User: The target is the divalent cation tolerance protein from Cryptosporidium: MADKVDEFDAILVYVTTSSQSEALLIAKTLVEQNLCACVNIIPEIRSIYSYDGKINDNIEVMLVIKSTQDLFPALEKNILELHSYEVPEIIATKIDFGHSKFINWIRETVKKE

The starting design is a 75-residue minibinder: GEEERRARHAEARVLLAYLRRHPRDLNAVYDILMLLNDYIGEAARIMIAYKRAVKAGDEAEMDRLIDRMQSIANQ

Backbone model:
């Protein structure tokens, strides 16, 4: 049975970076500070988007961050400080269902305050 | 080990020479910091300061931070 969700709700945060080294610095910094429990790094994504009337096609790196809802402001602040982009992709969603022991591990691992 | 650390530092010194010629290339800074640092906290602090220096056009601060990374690479 999945745990009920509150202000300490587990969340997934997606962040795109331009390089593996940028992703590594961000991921290790967030984990070291206990701002997230875990970061998965997807080493190659292909980003296709329209900007200023042109189709852009870039190779980027994706971070998938496991944390809690209450920490999102601190996560965002720290990512913005480290990120090379002026307007980086930082988007989050709540984890509605998950294996309870894993969800509990996320909540227990991150900063409490 | 120590041989691996020395190899990373030698690579970082090559990238530092590049960075001095291209000081606004933030990707080089990330690469250098990941080669050099056993302490992620210090790497993060250098990166934050470097980004601020680039945004402000503060060439003296960029040079100071490059010298700091050079000092680490030479250890």
């Amino acid at each position: 049975m999945a745990d009920k969700v509150d202000e300490f709700d587990a969340i997934l945060v997606y962040v795109t970076t331009s390089s593996q080294s940028e992703a590594l610095l961000i991921a290790k910094t967030l984990v070291e500070q206990n701002l997230c429990a875990c970061v998965n790094i997807i080493p190659e994504i292909r980003s296709i988007y329209s900007y200023d009337g042109k189709i852009n096609d870039n190779i980027e790196v994706m971070l998938v961050i496991k944390s809690t809802q209450d920490l999102f402001p601190a996560l965002e602040k720290n990512i913005l400080e480290l990120h090379s982009y002026e307007v980086p992709e930082i988007i989050a969603t709540k984890i509605d269902f998950g294996h309870s022991k894993f969800i509990n591990w996320i909540r227990e691992t991150v900063k409490k305050e | 080990g120590e041989e691996e650390r020395r190899a990373r530092h030698a690579e970082a010194r090559v990238l530092l020479a590049y960075l001095r010629r291209h000081p606004r290339d933030l990707n080089a800074v990330y690469d250098i910091l990941m080669l050099l640092n056993d302490y992620i906290g210090e790497a993060a602090r250098i990166m934050i300061a470097y980004k601020r220096a680039v945004k402000a056009g503060d060439e003296a601060e960029m040079d100071r931070l490059i010298d700091r990374m050079q000092s680490i690479a030479n250890q």

Where do they meet?

Reply: The binder's second and third helices cover two helical stretches of the target, Ser21 to Glu32 and Leu80 to Leu82, plus loop residues Ser18, Ser19, His83, Ser84 and Glu86. All structures and binding effects here are computed, not measured.

User: What happens with phenylalanine in place of the binder's Tyr30?

Reply: Tyr30 lies against target Ser21, Glu22, Leu25 and Ser84, hydrogen bonding to Glu22 and the backbone of Leu82 and Ser84. The prediction is essentially unchanged, so the start remains the running best. Phenylalanine loses those bonds but still covers Ser21, Glu22 and Leu25, suggesting the ring matters more than its hydroxyl.

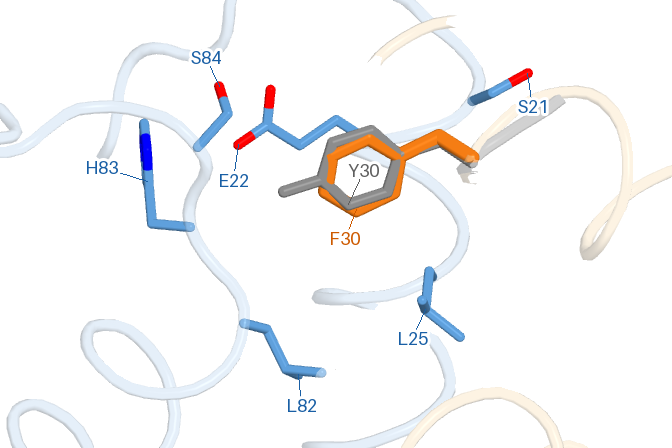
Phenylalanine (orange) in place of Tyr30 (gray), with target residues (blue) including Glu22, Leu25 and Ser84. These views use one predicted model apiece and draw its polar contacts as dashes; only those that persist from model to model count as bonds in the text.

User: And phenylalanine in place of Met34?

Reply: Met34 rests on target Ser21, Leu24 and Leu25. This design is expected to be a much weaker binder. The ring reaches only Leu24, and binder Leu26 and Lys51 also lose contacts. A flexible chain probably fits here better than a rigid ring.

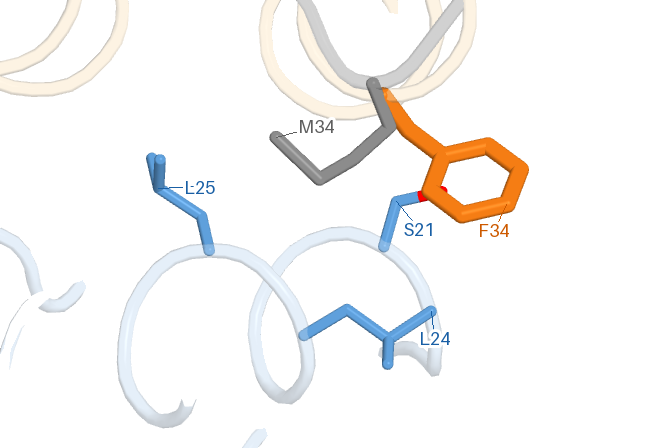
Phenylalanine in place of Met34, with target Ser21, Leu24 and Leu25.

User: Leucine in place of Tyr30, with asparagine in place of Lys55?

Reply: Tyr30 bridges both target stretches, and Lys55 forms a salt bridge with target Glu86. The pair comes out far behind in the prediction, without a reliable binding arrangement. Losing the ring may matter, but the mutations cannot be separated.

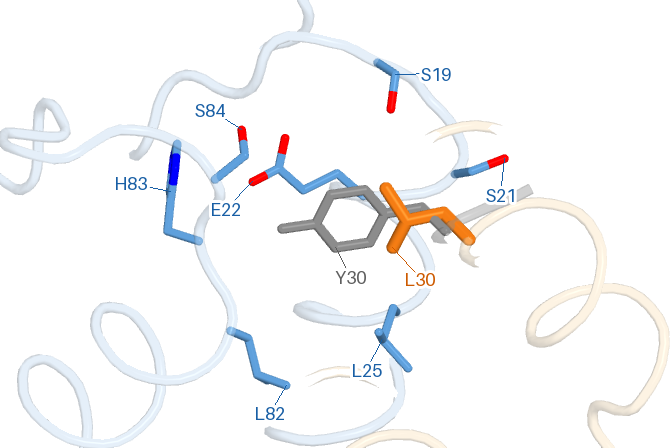
Leucine in place of Tyr30, with target Glu22, Leu25 and Ser84.

User: Leucine in place of Ala44, with serine in place of Lys55?

Reply: Ala44 touches target Thr29, while Lys55 pairs with Glu86. Much weaker binding is expected, and the binder finds no convincing placement. Crowding at 44 or the lost charge could be responsible.

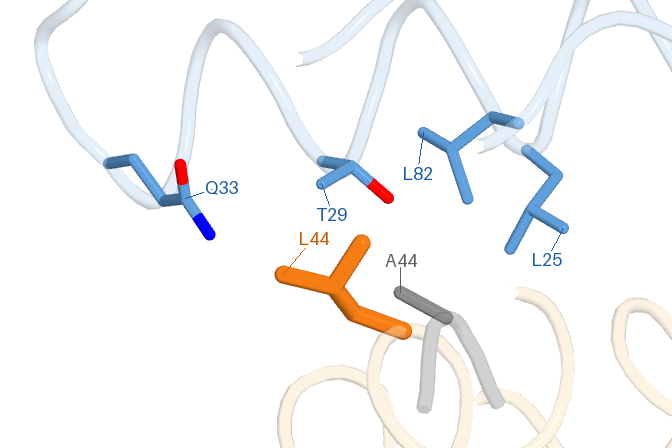
Leucine in place of Ala44, with target Leu25, Thr29 and Leu82.

User: Serine in place of Gly41?

Reply: Gly41 hydrogen bonds through its backbone to target Glu32. The design comes out level in the prediction. Serine only grazes Glu32, so that bond seems dispensable, and the start remains the running best.

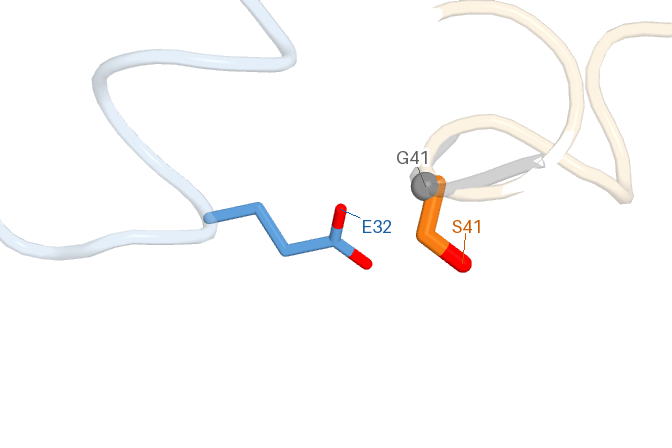
Serine in place of Gly41, with target Glu32.

User: Glutamine in place of Asn27, with lysine in place of Asp31?

Reply: Asn27 hydrogen bonds to target Ser18, and Asp31 to Ser21. This design is expected to be a stronger binder and becomes the running best, carrying both mutations forward. Gln27 bonds to Ser18, Ser19, Glu22 and Ser84, while Lys31 just brushes Ser21. Glutamine's longer reach may help, as may positive charge near an acidic surface, but neither mutation is isolated.

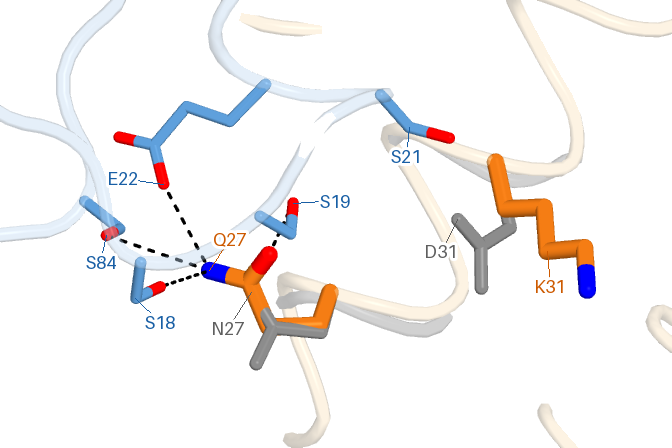
Glutamine in place of Asn27 and lysine in place of Asp31, with target Ser18, Ser19, Ser21, Glu22 and Ser84.

User: Glycine in place of Ala43, with tyrosine in place of Lys51?

Reply: Ala43 skims target Leu25. Lys51 lies along target Glu81, Leu82 and His83, hydrogen bonding to the backbone of Leu80, Glu81 and His83. The design falls far behind in the prediction, with no dependable placement. Tyrosine cannot reproduce lysine's charged tip, and glycine may loosen the helix; either could contribute.

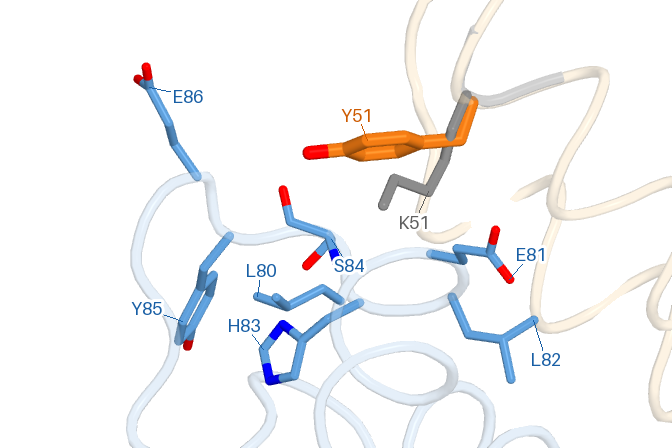
Tyrosine in place of Lys51, overlaid on the earlier design's pose, with target Leu80, Glu81 and His83.

User: Arginine in place of Lys55?

Reply: In the running best, Lys55 has no lasting hold on the target. Predicted binding stays about the same, so lysine is kept. Arginine forms a salt bridge with target Glu86, which apparently adds little.

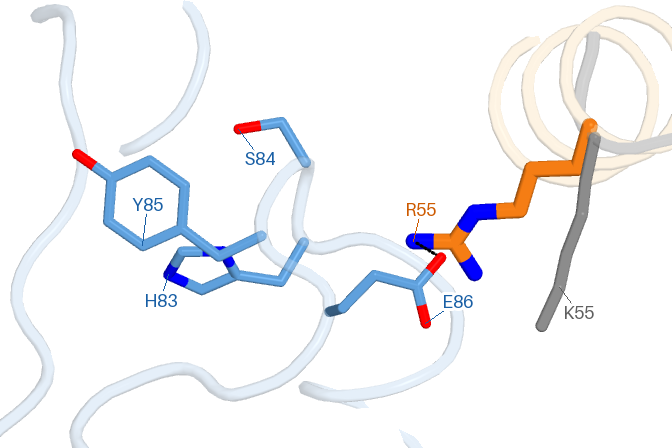
Arginine in place of Lys55, with target Ser84, Tyr85 and Glu86.

User: Phenylalanine in place of Tyr30, now with valine in place of Ala43?

Reply: Tyr30 supplies its ring and hydrogen bonds, and Ala43 skims target Leu25. A weaker binder is expected. Phe30 loses the bonds, and Val43 and binder Leu33 settle against Leu25, while Gly41 loses Glu32 and Lys51 loses its packing with Glu81 and Leu82. Valine may shift the helix, though phenylalanine alone was neutral only in the starting design.

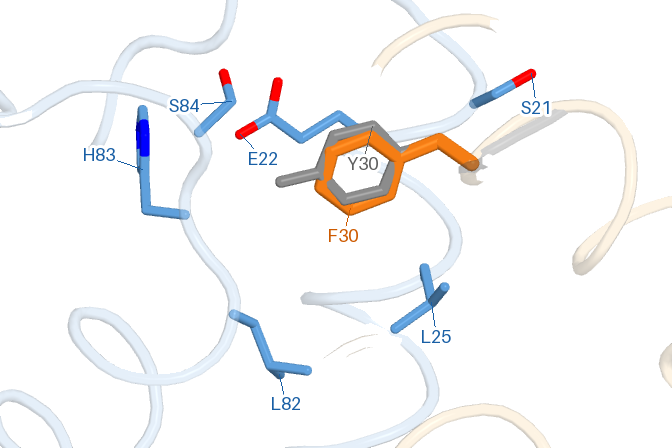
Phenylalanine in place of Tyr30, with target Ser21, Glu22 and Leu25.

User: Arginine in place of Ile40?

Reply: Ile40 sits against target Lys28, Thr29 and Glu32. The design comes out behind in the prediction. Arginine gains a salt bridge with Glu32 but leaves Lys28 and Thr29, and binder Gly41 loses its bond. The charge pair seemingly cannot replace nonpolar packing.

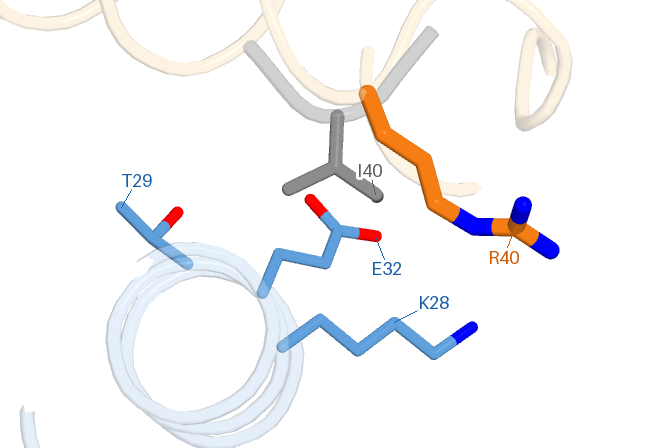
Arginine in place of Ile40, with target Lys28, Thr29 and Glu32.

User: Leucine in place of Ala44, on its own?

Reply: Ala44 touches target Thr29. This is expected to be a far weaker binder. Leucine adds contact with target Leu82, but binder Gly41 loses Glu32. The extra bulk probably wedges the surfaces apart, which could also explain the earlier design containing Leu44.

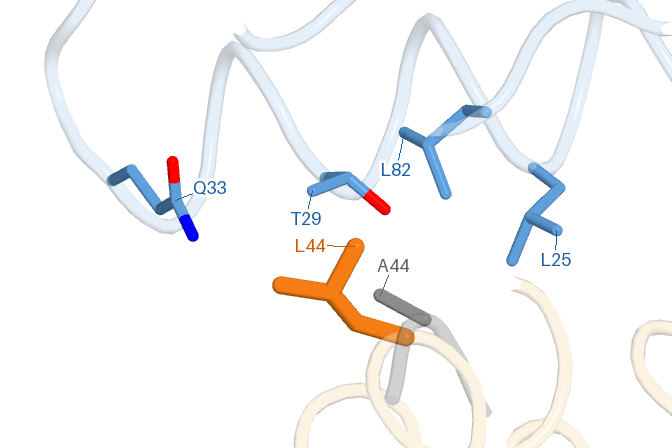
Leucine in place of Ala44, with target Leu25, Thr29 and Leu82.

User: Alanine in place of Leu26?

Reply: Leu26 leans on target Ser84. The prediction puts this design behind. Alanine makes no lasting contact, and binder Tyr30 loses its bond to Glu22, so leucine may both cover the loop and steady the tyrosine.

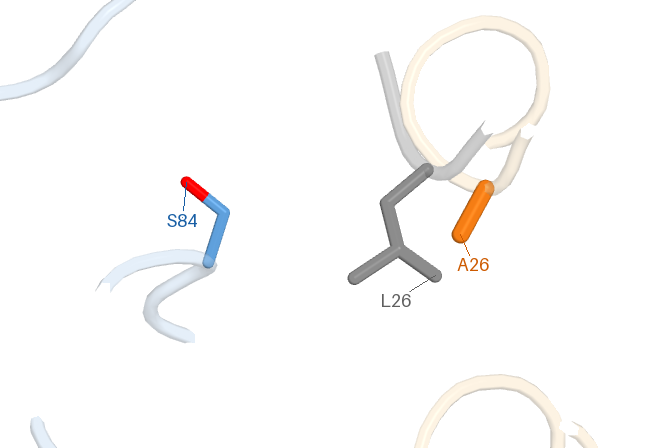
Alanine in place of Leu26, with target Ser84.

User: Isoleucine in place of Tyr30, with glutamate in place of Lys51?

Reply: Both original residues hydrogen bond to the target backbone between Leu80 and Ser84. Much weaker binding is expected, and no trustworthy complex emerges. The ring and the positive charge disappear together, so their shares are unclear.

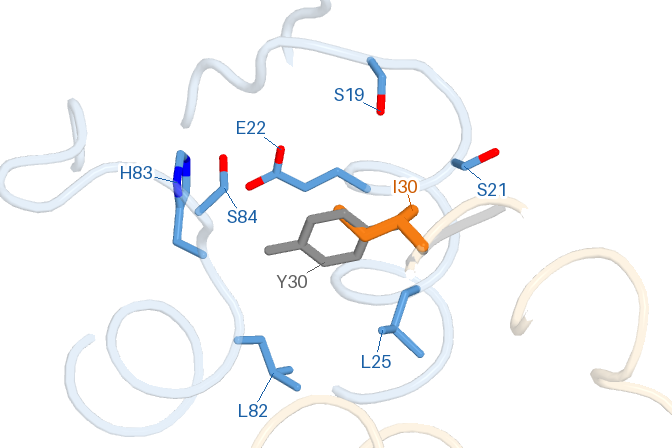
Isoleucine in place of Tyr30, overlaid on the earlier design's pose, with target Glu22, Leu25 and Ser84.

User: Aspartate in place of Gln27, with arginine in place of Tyr30?

Reply: Both original residues hydrogen bond to target Glu22 and Ser84, among other partners. The design lands far behind in the prediction, its placement uncertain. Aspartate may repel Glu22, and arginine may fit the ring's space poorly; neither is isolated.

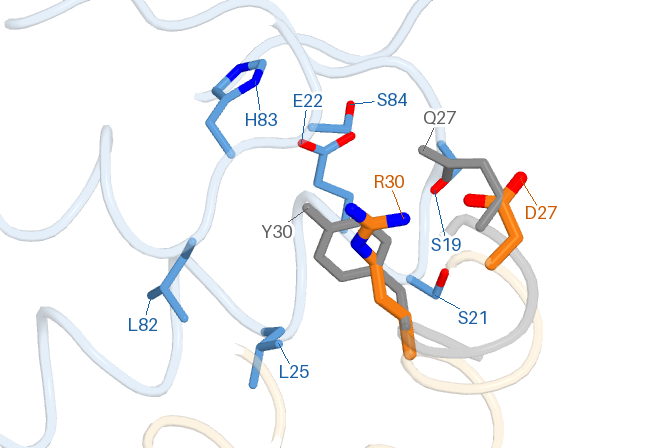
Aspartate in place of Gln27 and arginine in place of Tyr30, with target Ser19, Glu22 and Ser84.

User: Valine in place of Ile40, with threonine in place of Met47?

Reply: Ile40 meets target Lys28, Thr29 and Glu32; Met47 meets Leu25 and Leu82. The pair is expected to bind more weakly. Val40 loses Thr29, Thr47 keeps both leucines, and binder Leu33 moves against Leu25. The smaller side chains may fill the interface less well.

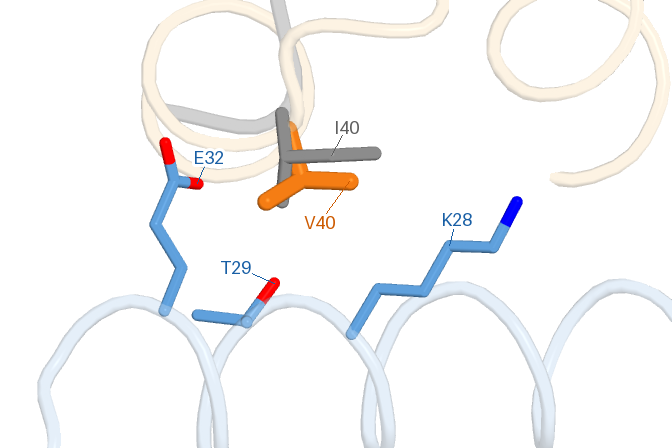
Valine in place of Ile40, with target Lys28, Thr29 and Glu32.

User: Glutamate in place of Lys51, alone?

Reply: Lys51 bonds to the backbone of target Leu80, Glu81 and His83. The design comes out far behind in the prediction, with no reliable arrangement. Carbonyl oxygens at a helix's end suit a positive hydrogen bond donor, so glutamate is probably repelled. That fits both earlier designs lacking Lys51.

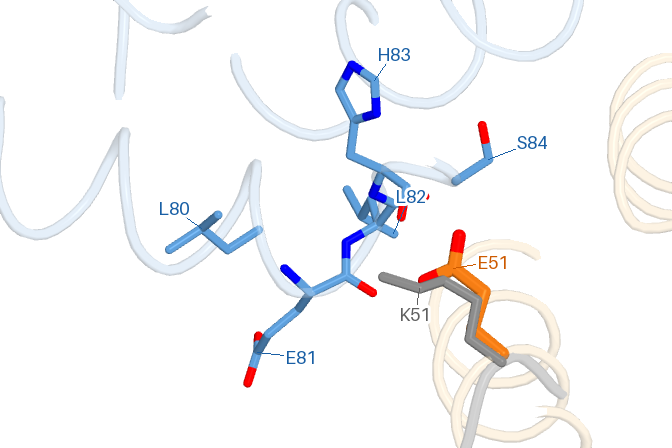
Glutamate in place of Lys51, overlaid on the earlier design's pose, with target Leu80, Glu81 and His83.

User: Methionine in place of Leu33, with valine in place of Ile40?

Reply: Leu33 grazes target Leu25, and Ile40 covers Lys28, Thr29 and Glu32. Expected binding is weaker. Met33 has no lasting contact, while Val40 keeps isoleucine's partners, so the contacts explain little. Both valine designs trail, but each has another mutation.

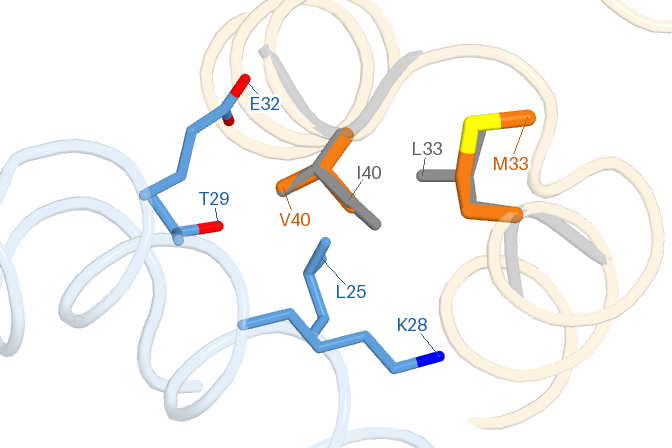
Methionine in place of Leu33 and valine in place of Ile40, with target Leu25, Lys28, Thr29 and Glu32.

User: Aspartate in place of Tyr39?

Reply: Tyr39 sits in a binder loop, without lasting target contact. This design comes out ahead in the prediction and becomes the running best. Asp39 makes no lasting contact either, so the interface does not explain the gain. It might stabilize the start of the third helix, as aspartates often do.

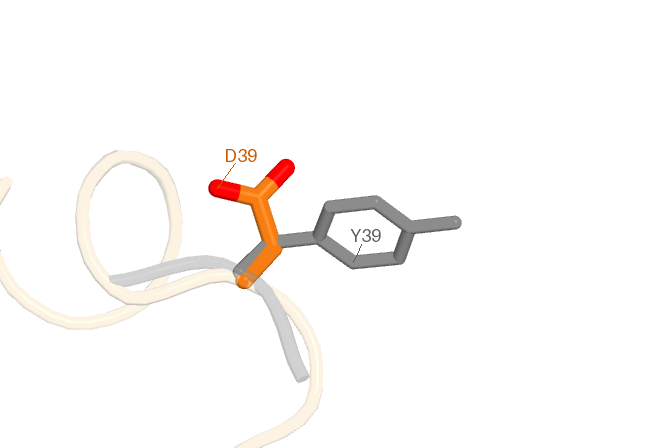
Aspartate in place of Tyr39, with no target residue close enough to show.

User: Histidine in place of Tyr30, with arginine in place of Ala44?

Reply: Tyr30 bridges both target stretches, while Ala44 now lightly touches target Leu25, Thr29 and Leu82. A much weaker binder is expected. His30 keeps Ser21, Glu22 and the Leu82 backbone bond but loses Leu25 and Ser84. Arg44 presses against Thr29 and Leu82 and pairs with Glu81, while binder Gly41 loses Glu32. Crowding would match leucine's effect at 44, though histidine may contribute.

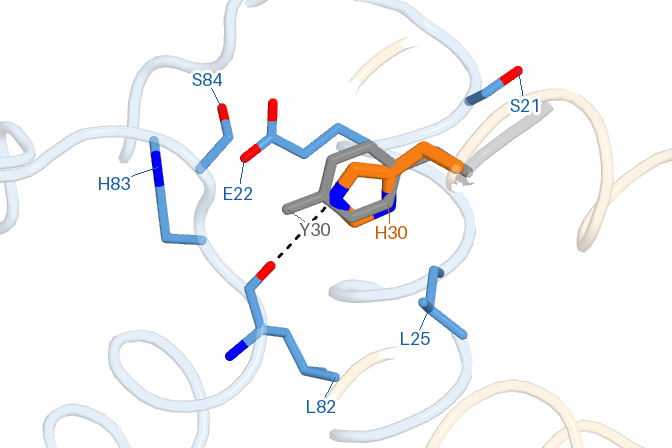
Histidine in place of Tyr30, with target Glu22, Leu25 and Leu82.

User: Which design is best overall?

Reply: The one carrying Gln27, Lys31 and Asp39, which is expected to bind more strongly than the start and has a confidently predicted interface: GEEERRARHAEARVLLAYLRRHPRDLQAVYKILMLLNDDIGEAARIMIAYKRAVKAGDEAEMDRLIDRMQSIANQ

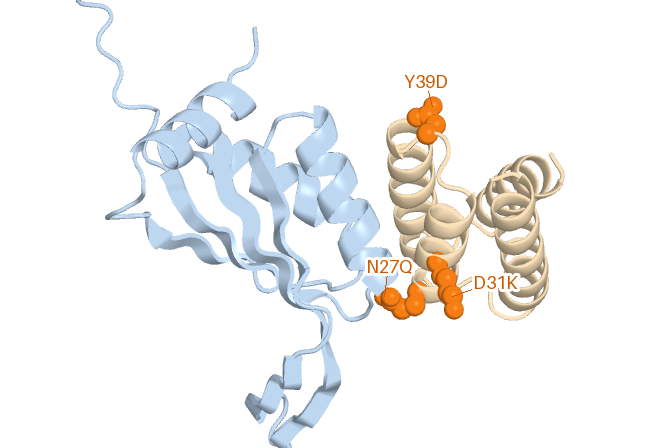
The final complex, target pale blue and binder pale orange, with side chains that differ from the start as orange spheres.

User: What does this target want from a binder?

Reply: The predictions favor lysine at binder position 51, facing the target backbone from Leu80 to His83, and a six-membered aromatic ring at 30 against Ser21, Glu22 and Leu25. They favor flexible methionine at 34 over Leu24 and Leu25, leucine at 26 against Ser84, isoleucine at 40 over Lys28 and Thr29, and small alanine at 44. Binder Met47 and Ile48 add nonpolar cover over Leu25 and Leu82, though neither is changed alone. Glutamine at 27, bonding around Ser18 and Glu22, is favored together with lysine at 31, and aspartate at 39 helps without direct contact.

The predictions argue against negative charge at 51, bulk at 44, phenylalanine at 34, shrinking Leu26, and trading Ile40's packing for a salt bridge.